Nanobody variants against the FAD assembly factor SdhE

The starting design is a nanobody of 115 residues: QLQLVESGGGLVQAGGSMRLSCAASRNSFGYVYGWHRQAPGKQRELVAKIGSRTIEYADSVKGRFTISRDNTKNTVYLQMNSLKVEDTAVYYCAAVSLTRDEPYWGQGTQVTVSS

Its target is SdhE from Anaplasmataceae: MNELLVKRKKLLYRSLHRGCKEMDIILGNFASHYIHLLSSEDIDKYETIVSTNDHQLYKYIIGQDPIPQYLDNSIMKNIISFNESLVRSKLLA

Backbone model:
């Protein structure tokens, strides 16, 4: 219980402090909205994603490179959908 | 800087078909594209939009218009079928990215539907 809470806090911090503007926005907003809703299994999937190099991860998220199988999971799909929703909102205005 | 150039507009009779193209000056995989239209004296309205995984249409064109995307040509298309006089407008292509606040806009192409 305390270990999972600490892991969520660490992942939220890592999501907000990437060092790349696009990845700060994508992961920071995703984690801010969802980190406390993820199960322990989903947290493990998210940790693997967050540990991926930003340049490669961004290319996977925007569809420039195919997603490798070890990252092809429900959490990655949710991040991609969330990112597209953020981008789409700019077009409606 | 991304430049968008629309083409394919013109005059068509009601019930007819027309395909618009929007050519982008460079690769834009992460962008969401939209077709908008503006009739004289009216506000610009979103007609259709396409992202990497999603497509949406305005209710007024659903079932008649199809948006599609060819990433190898950096081009977005709007296939317009069963055209009505009410579809007469200047059609604009727009593109948005995650990190830019303002959309890129093309200069527009006129579509005129005659009865």
């Amino acid at each position: 219980m305390n270990e999972l809470l600490v892991k969520r806090k660490k992942l939220l911090y890592r999501s907000l402090h990437r060092g790349c503007k696009e990845m700060d926005i994508i992961l920071g907003n995703f984690a801010s909205h969802y980190i406390h809703l993820l199960s322990s299994e989903d947290i493990d999937k998210y940790e693997t994603i967050v540990s991926t190099n930003d340049h490669q991860l961004y290319k996977y998220i925007i569809g420039q490179d195919p997603i490798p199988q070890y990252l092809d999971n429900s959490i990655m799909k949710n991040i991609i959908s969330f990112n597209e929703s953020l981008v789409r909102s700019k077009l409606l205005a | 800087q991304l430049q968008l150039v629309e083409s394919g507009g013109g005059l068509v009779q009601a019930g007819g078909s027309m395909r618009l193209s929007c050519a982008a000056s460079r690769n834009s995989f992460g962008y969401v594209y939209g077709w908008h239209r503006q009739a004289p004296g009216k506000q610009r309205e979103l007609v259709a939009k396409i992202g990497s995984r999603t497509i949406e249409y305005a209710d007024s064109v659903k079932g008649r218009f199809t948006i599609s995307r060819d990433n190898t040509k950096n081009t977005v298309y709007l296939q317009m079928n069963s055209l009505k006089v009410e579809d007469t407008a200047v059609y604009y292509c727009a593109a948005v990215s995650l990190t830019r606040d303002e959309p890129y806009w093309g200069q527009g192409t006129q579509v005129t539907v005659s009865s």

Numbering runs sequentially along each chain and follows no antibody scheme. All structures and binding outcomes here are computed predictions, not measurements.

The nanobody sits mainly on a helix near the target's C-terminus. In CDR2, S52 and T54 hydrogen-bond to target E84, and E56 forms a salt bridge with target R88. Binder V32, H36, V96 and L98 together cover the hydrophobic target residues V87 and L91, while the CDR3 backbone hydrogen-bonds to target K90.

Q: What does F29I/T99I do?

A: The mutant ranks level with the start and is set aside. I29 in CDR1 still rests on target Q64, and I99 in CDR3 on target K21 and E22. A new hydrogen bond from binder H36 to the backbone of target L91 brings no net gain.

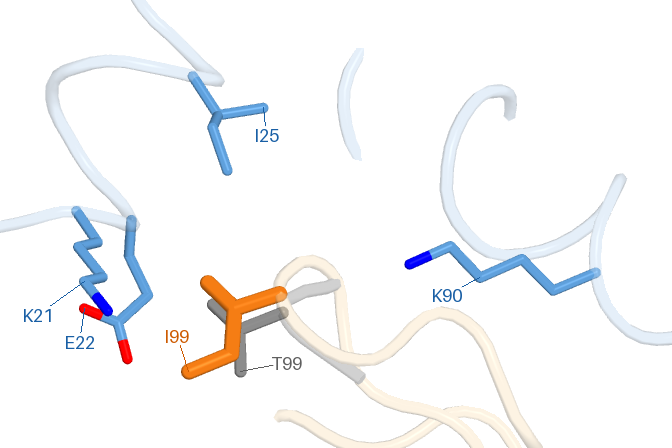
T99I with the old side chain gray, the new one orange, and target K21, E22, I25 and K90 blue. In every panel, a dashed line is a polar contact in that particular model; only those that persist from model to model count as bonds in the text.

Q: How does G51F/E56P fare?

A: It ranks lower than the start. Proline cannot keep E56's salt bridge to target R88, and phenylalanine adds bulk to CDR2 near target E84. Either could hurt, but the mutant cannot be placed reliably, so the cause is uncertain.

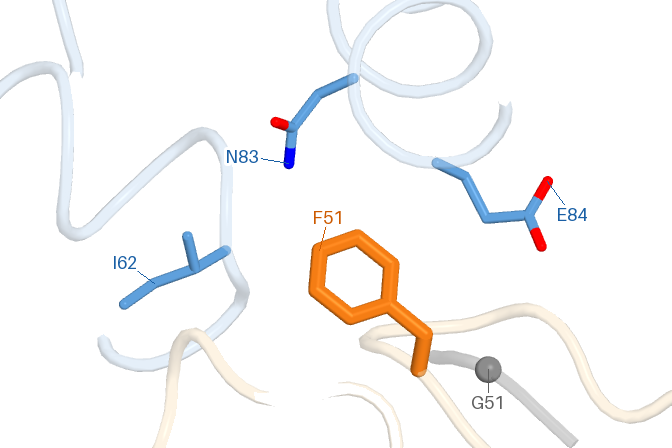
G51F with target I62, N83 and E84.

Q: What about G51R/R100Q?

A: The calculation shows no clear preference, so the start stays. R51 forms a salt bridge with target E84 and touches target V87, but binder S52 loses its backbone hydrogen bond to that glutamate, perhaps an even trade. Q100 keeps the backbone bond to target K90.

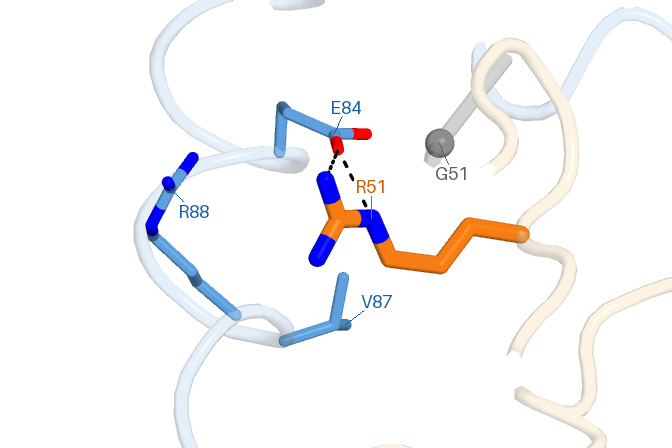
G51R with target E84, V87 and R88.

Q: And G51N alone?

A: It ranks about the same and is not kept. Asparagine, like glycine, only grazes target E84. Binder R53 gains a salt bridge to that residue as S52 loses its hydrogen bonds to it, and these changes may cancel.

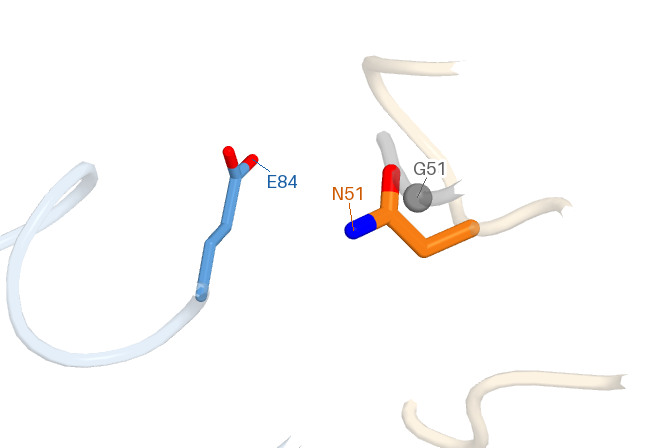
G51N with target E84.

Q: What comes of T99K?

A: Predicted binding is essentially unchanged, and the start remains the best design so far. The positive lysine pairs with target E22, but the contact with target K21 goes, as does binder L98's packing against target E22.

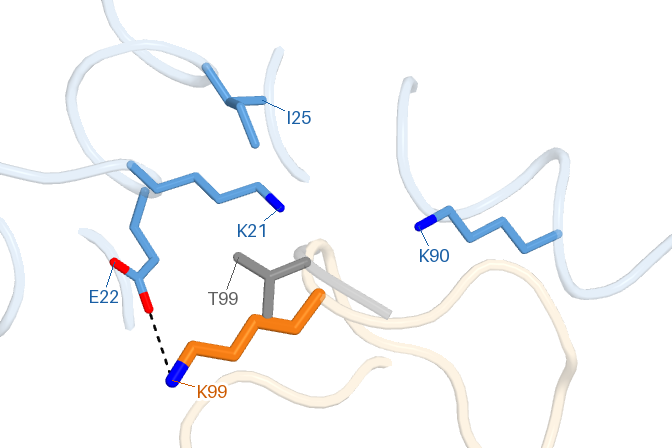
T99K with target K21, E22, I25 and K90.

Q: How does Y33F/I55T compare?

A: It ranks higher and becomes the best design so far. F33 in CDR1 lacks tyrosine's hydroxyl and still only brushes target L91, while position 55 in CDR2 has no lasting target contact before or after. Binder E56 loses its packing on target R88. The contacts do not explain the gain, and neither replacement can be credited alone.

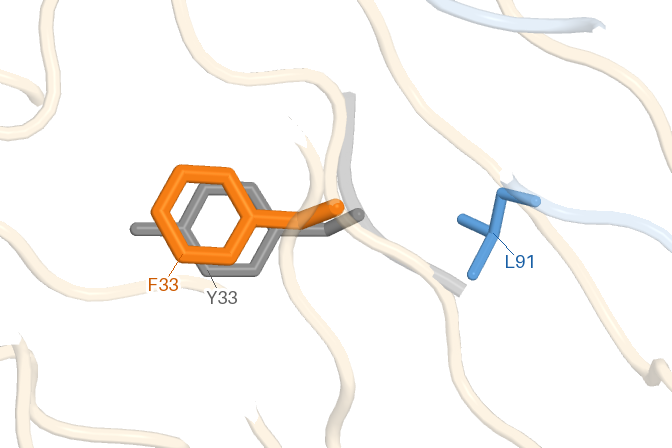
Y33F with target L91.

Q: What happens when R100G is added?

A: The mutant is predicted to bind far more tightly and is carried forward. The hydrogen bond to target K90 survives because it uses the backbone. Binder V32 now meets target E84, L46 meets target R88, and H36 bonds to the backbone of target L91. Binder K49 also loses a like-charge approach to target R88, though S97 gives up its bond to target K90. Glycine's small size and flexibility may let CDR3, and with it the nanobody, settle better.

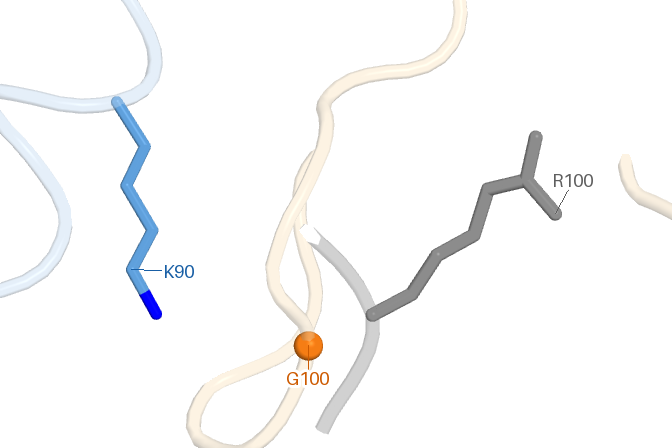
R100G with target K90.

Q: Where does G30H/G34Y rank?

A: It falls far below the best design so far. Both CDR1 replacements add contact, H30 with target I62 and Y34 with target R88 and L91. However, framework residues H36 and L46 lose their hold on target L91 and R88, respectively. The added bulk may wedge the framework away from the helix.

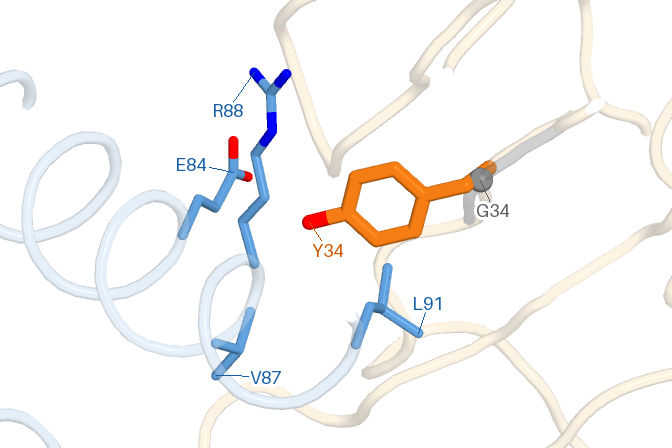
G34Y with target E84, V87, R88 and L91.

Q: What does T99I do as a single replacement?

A: It performs about equally in silico and is not adopted. Isoleucine keeps threonine's contacts with target E22 and I25, while binder L98 takes over target I26. The packing seems merely redistributed.

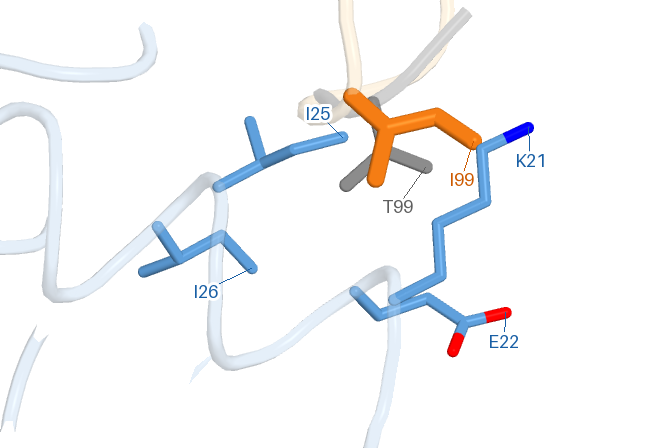
T99I with target K21, E22, I25 and I26.

Q: How about T99K/G100Y?

A: The calculation strongly disfavors it. K99 gains a salt bridge to target E22 but gives up packing on target E22, I25 and I26. Y100 keeps the backbone bond to target K90. Lost packing or renewed bulk at 100 could be responsible; T99K was neutral earlier, but in a design where position 99 sat differently.

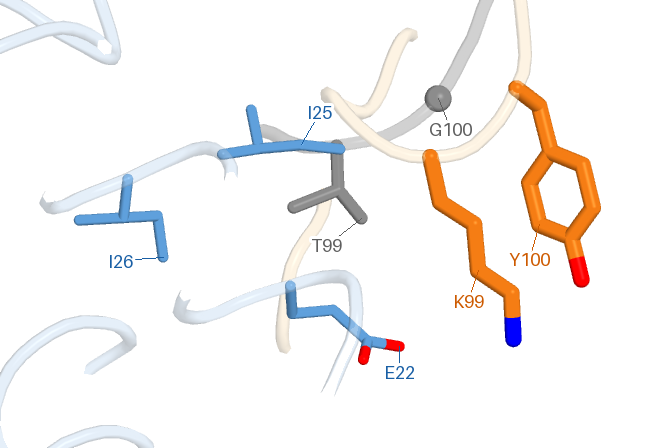
T99K/G100Y with target E22, I25 and I26.

Q: What is the effect of T99F?

A: The ranking hardly moves, so threonine stays. The ring keeps target E22 and I26, leaves target I25, and reaches target Y58 and I62. This largely hydrophobic patch appears to have room for a bigger side chain without rewarding it.

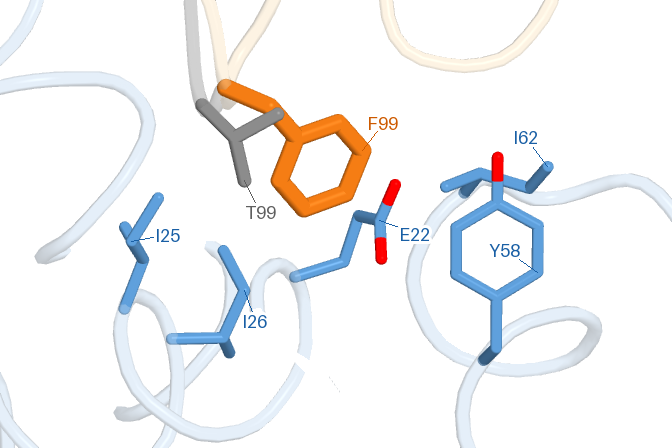
T99F with target E22, I25, I26, Y58 and I62.

Q: How does F33M/G100P perform?

A: It underperforms in silico by a wide margin. M33 remains at the fringe of target L91, and P100 retains the backbone bond to target K90. Several contacts that arrived with R100G vanish, including binder V32's with target E84 and H36's hydrogen bond to target L91. Rigid proline may undo the fit glycine allowed, although M33 could contribute.

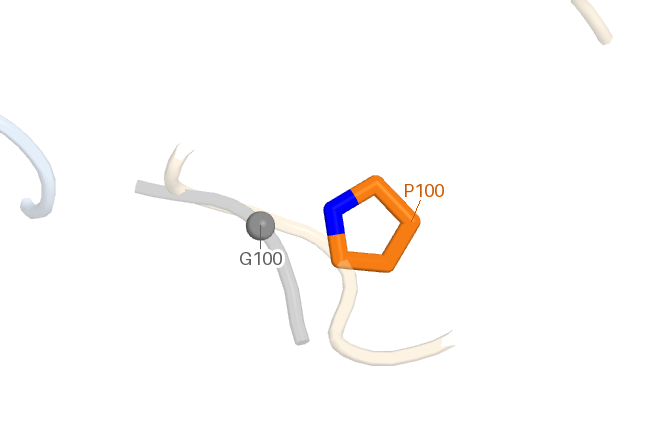
G100P, with no target residue near enough to draw.

Q: What follows from G51H?

A: This mutant is predicted to bind much more weakly. Histidine hydrogen-bonds to target E84 and lies against target V87, where glycine made almost no contact. Meanwhile binder V32 shifts from target E84 toward K90 and L91, and binder L46 leaves target R88 and L92. The local gain seems to cost this design its wider fit.

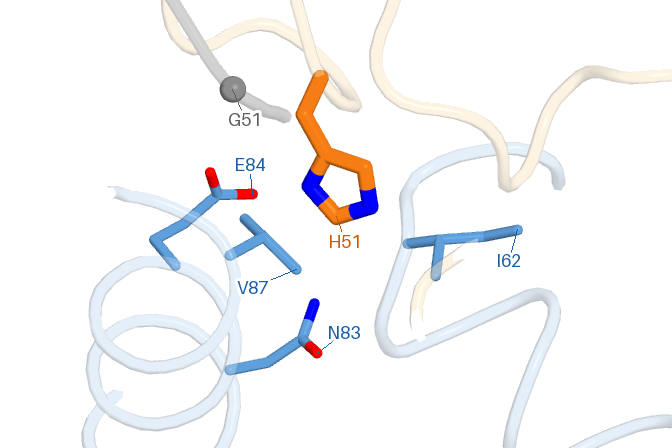
G51H with target I62, N83, E84 and V87.

Q: What does the calculation make of V32Y/S52H?

A: It ranks the mutant far lower. Y32 touches target E84 and V87, as valine did. H52 keeps the backbone bond to target E84 but loses serine's side-chain bond, engaging target I62 instead, while binder F29 loses target I62 and T54 loses target S81. Larger residues may displace the loops, but the two effects cannot be separated.

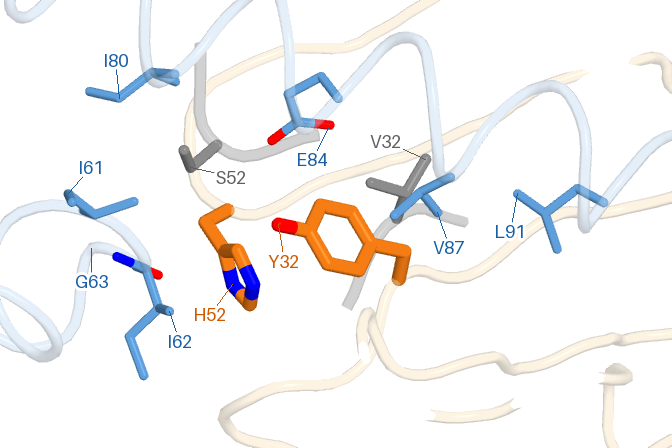
V32Y/S52H with target residues including I62, E84 and V87.

Q: How does S28I fare?

A: It outperforms the best design so far in silico and is kept. Neither serine nor isoleucine at this CDR1 position touches the target consistently, and no contact changes elsewhere, so the interface offers no explanation.

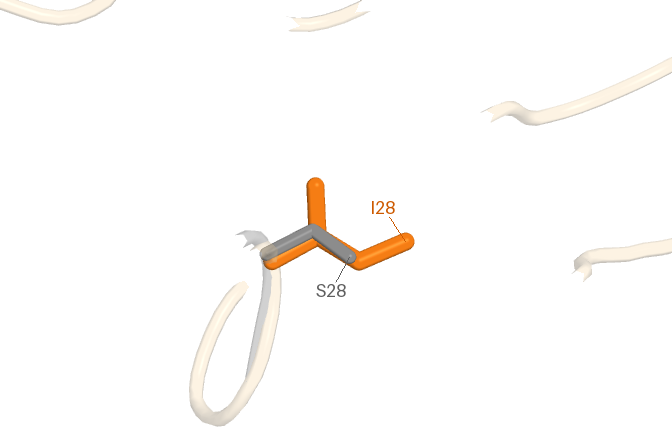
S28I, with no target residue near enough to draw.

Q: What results from G51R/P103G?

A: The pair is heavily disfavored by the calculation. Beforehand, G51 only skims target E84, and P103 in CDR3 only skims target K90 and L91. The mutant has no trustworthy modelled placement, so crowding by arginine or a loosened CDR3 can only be guessed at, especially as G51R was tolerated alongside R100Q.

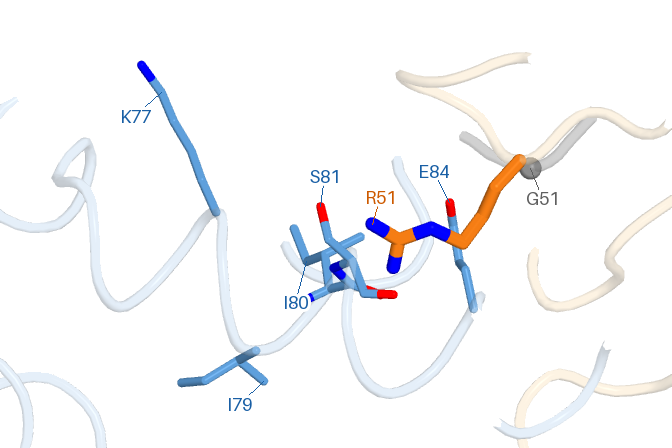
G51R laid onto the earlier design's pose, with target K77, I79, I80, S81 and E84.

The best design overall carries S28I/Y33F/I55T/R100G and ranks far above the start, with a confidently predicted interface: QLQLVESGGGLVQAGGSMRLSCAASRNIFGYVFGWHRQAPGKQRELVAKIGSRTTEYADSVKGRFTISRDNTKNTVYLQMNSLKVEDTAVYYCAAVSLTGDEPYWGQGTQVTVSS

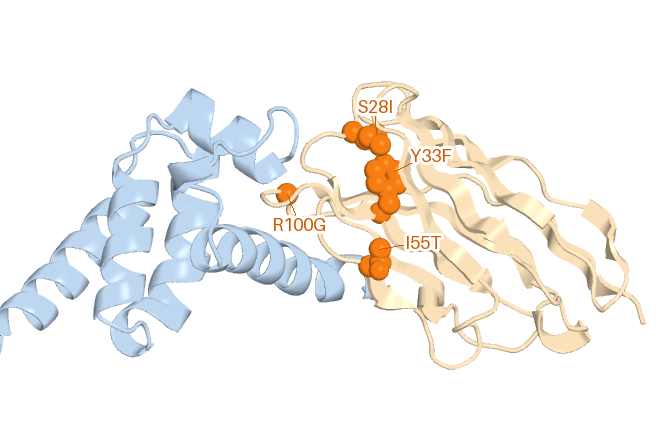
The whole final complex, with the target pale blue, the binder pale orange and side chains that differ from the start as orange spheres.

The predictions favor a binder that matches both the polar and the hydrophobic parts of the target helix. Small hydroxyl side chains at binder positions 52 and 54 bond to target E84, and an acidic residue at 56 pairs with target R88. Compact hydrophobic V32 and V96 cover target V87, while framework H36, L46 and K49 hold the stretch around target R88, L91 and L92. Most of these roles are read from the structure and not tested singly.

The clearest preference is for glycine at 100, where the backbone does the bonding. Position 99 accepts threonine, isoleucine or phenylalanine about equally. I28 and the F33/T55 pair are favored for reasons the contacts do not reveal. The calculation argues against histidine at 51 and, from paired replacements only, against bulk at 30, 32, 34 and 52, tyrosine or proline at 100, and replacing E56 or P103. An extra salt bridge or hydrogen bond is not expected to help if it disturbs the fit along the helix.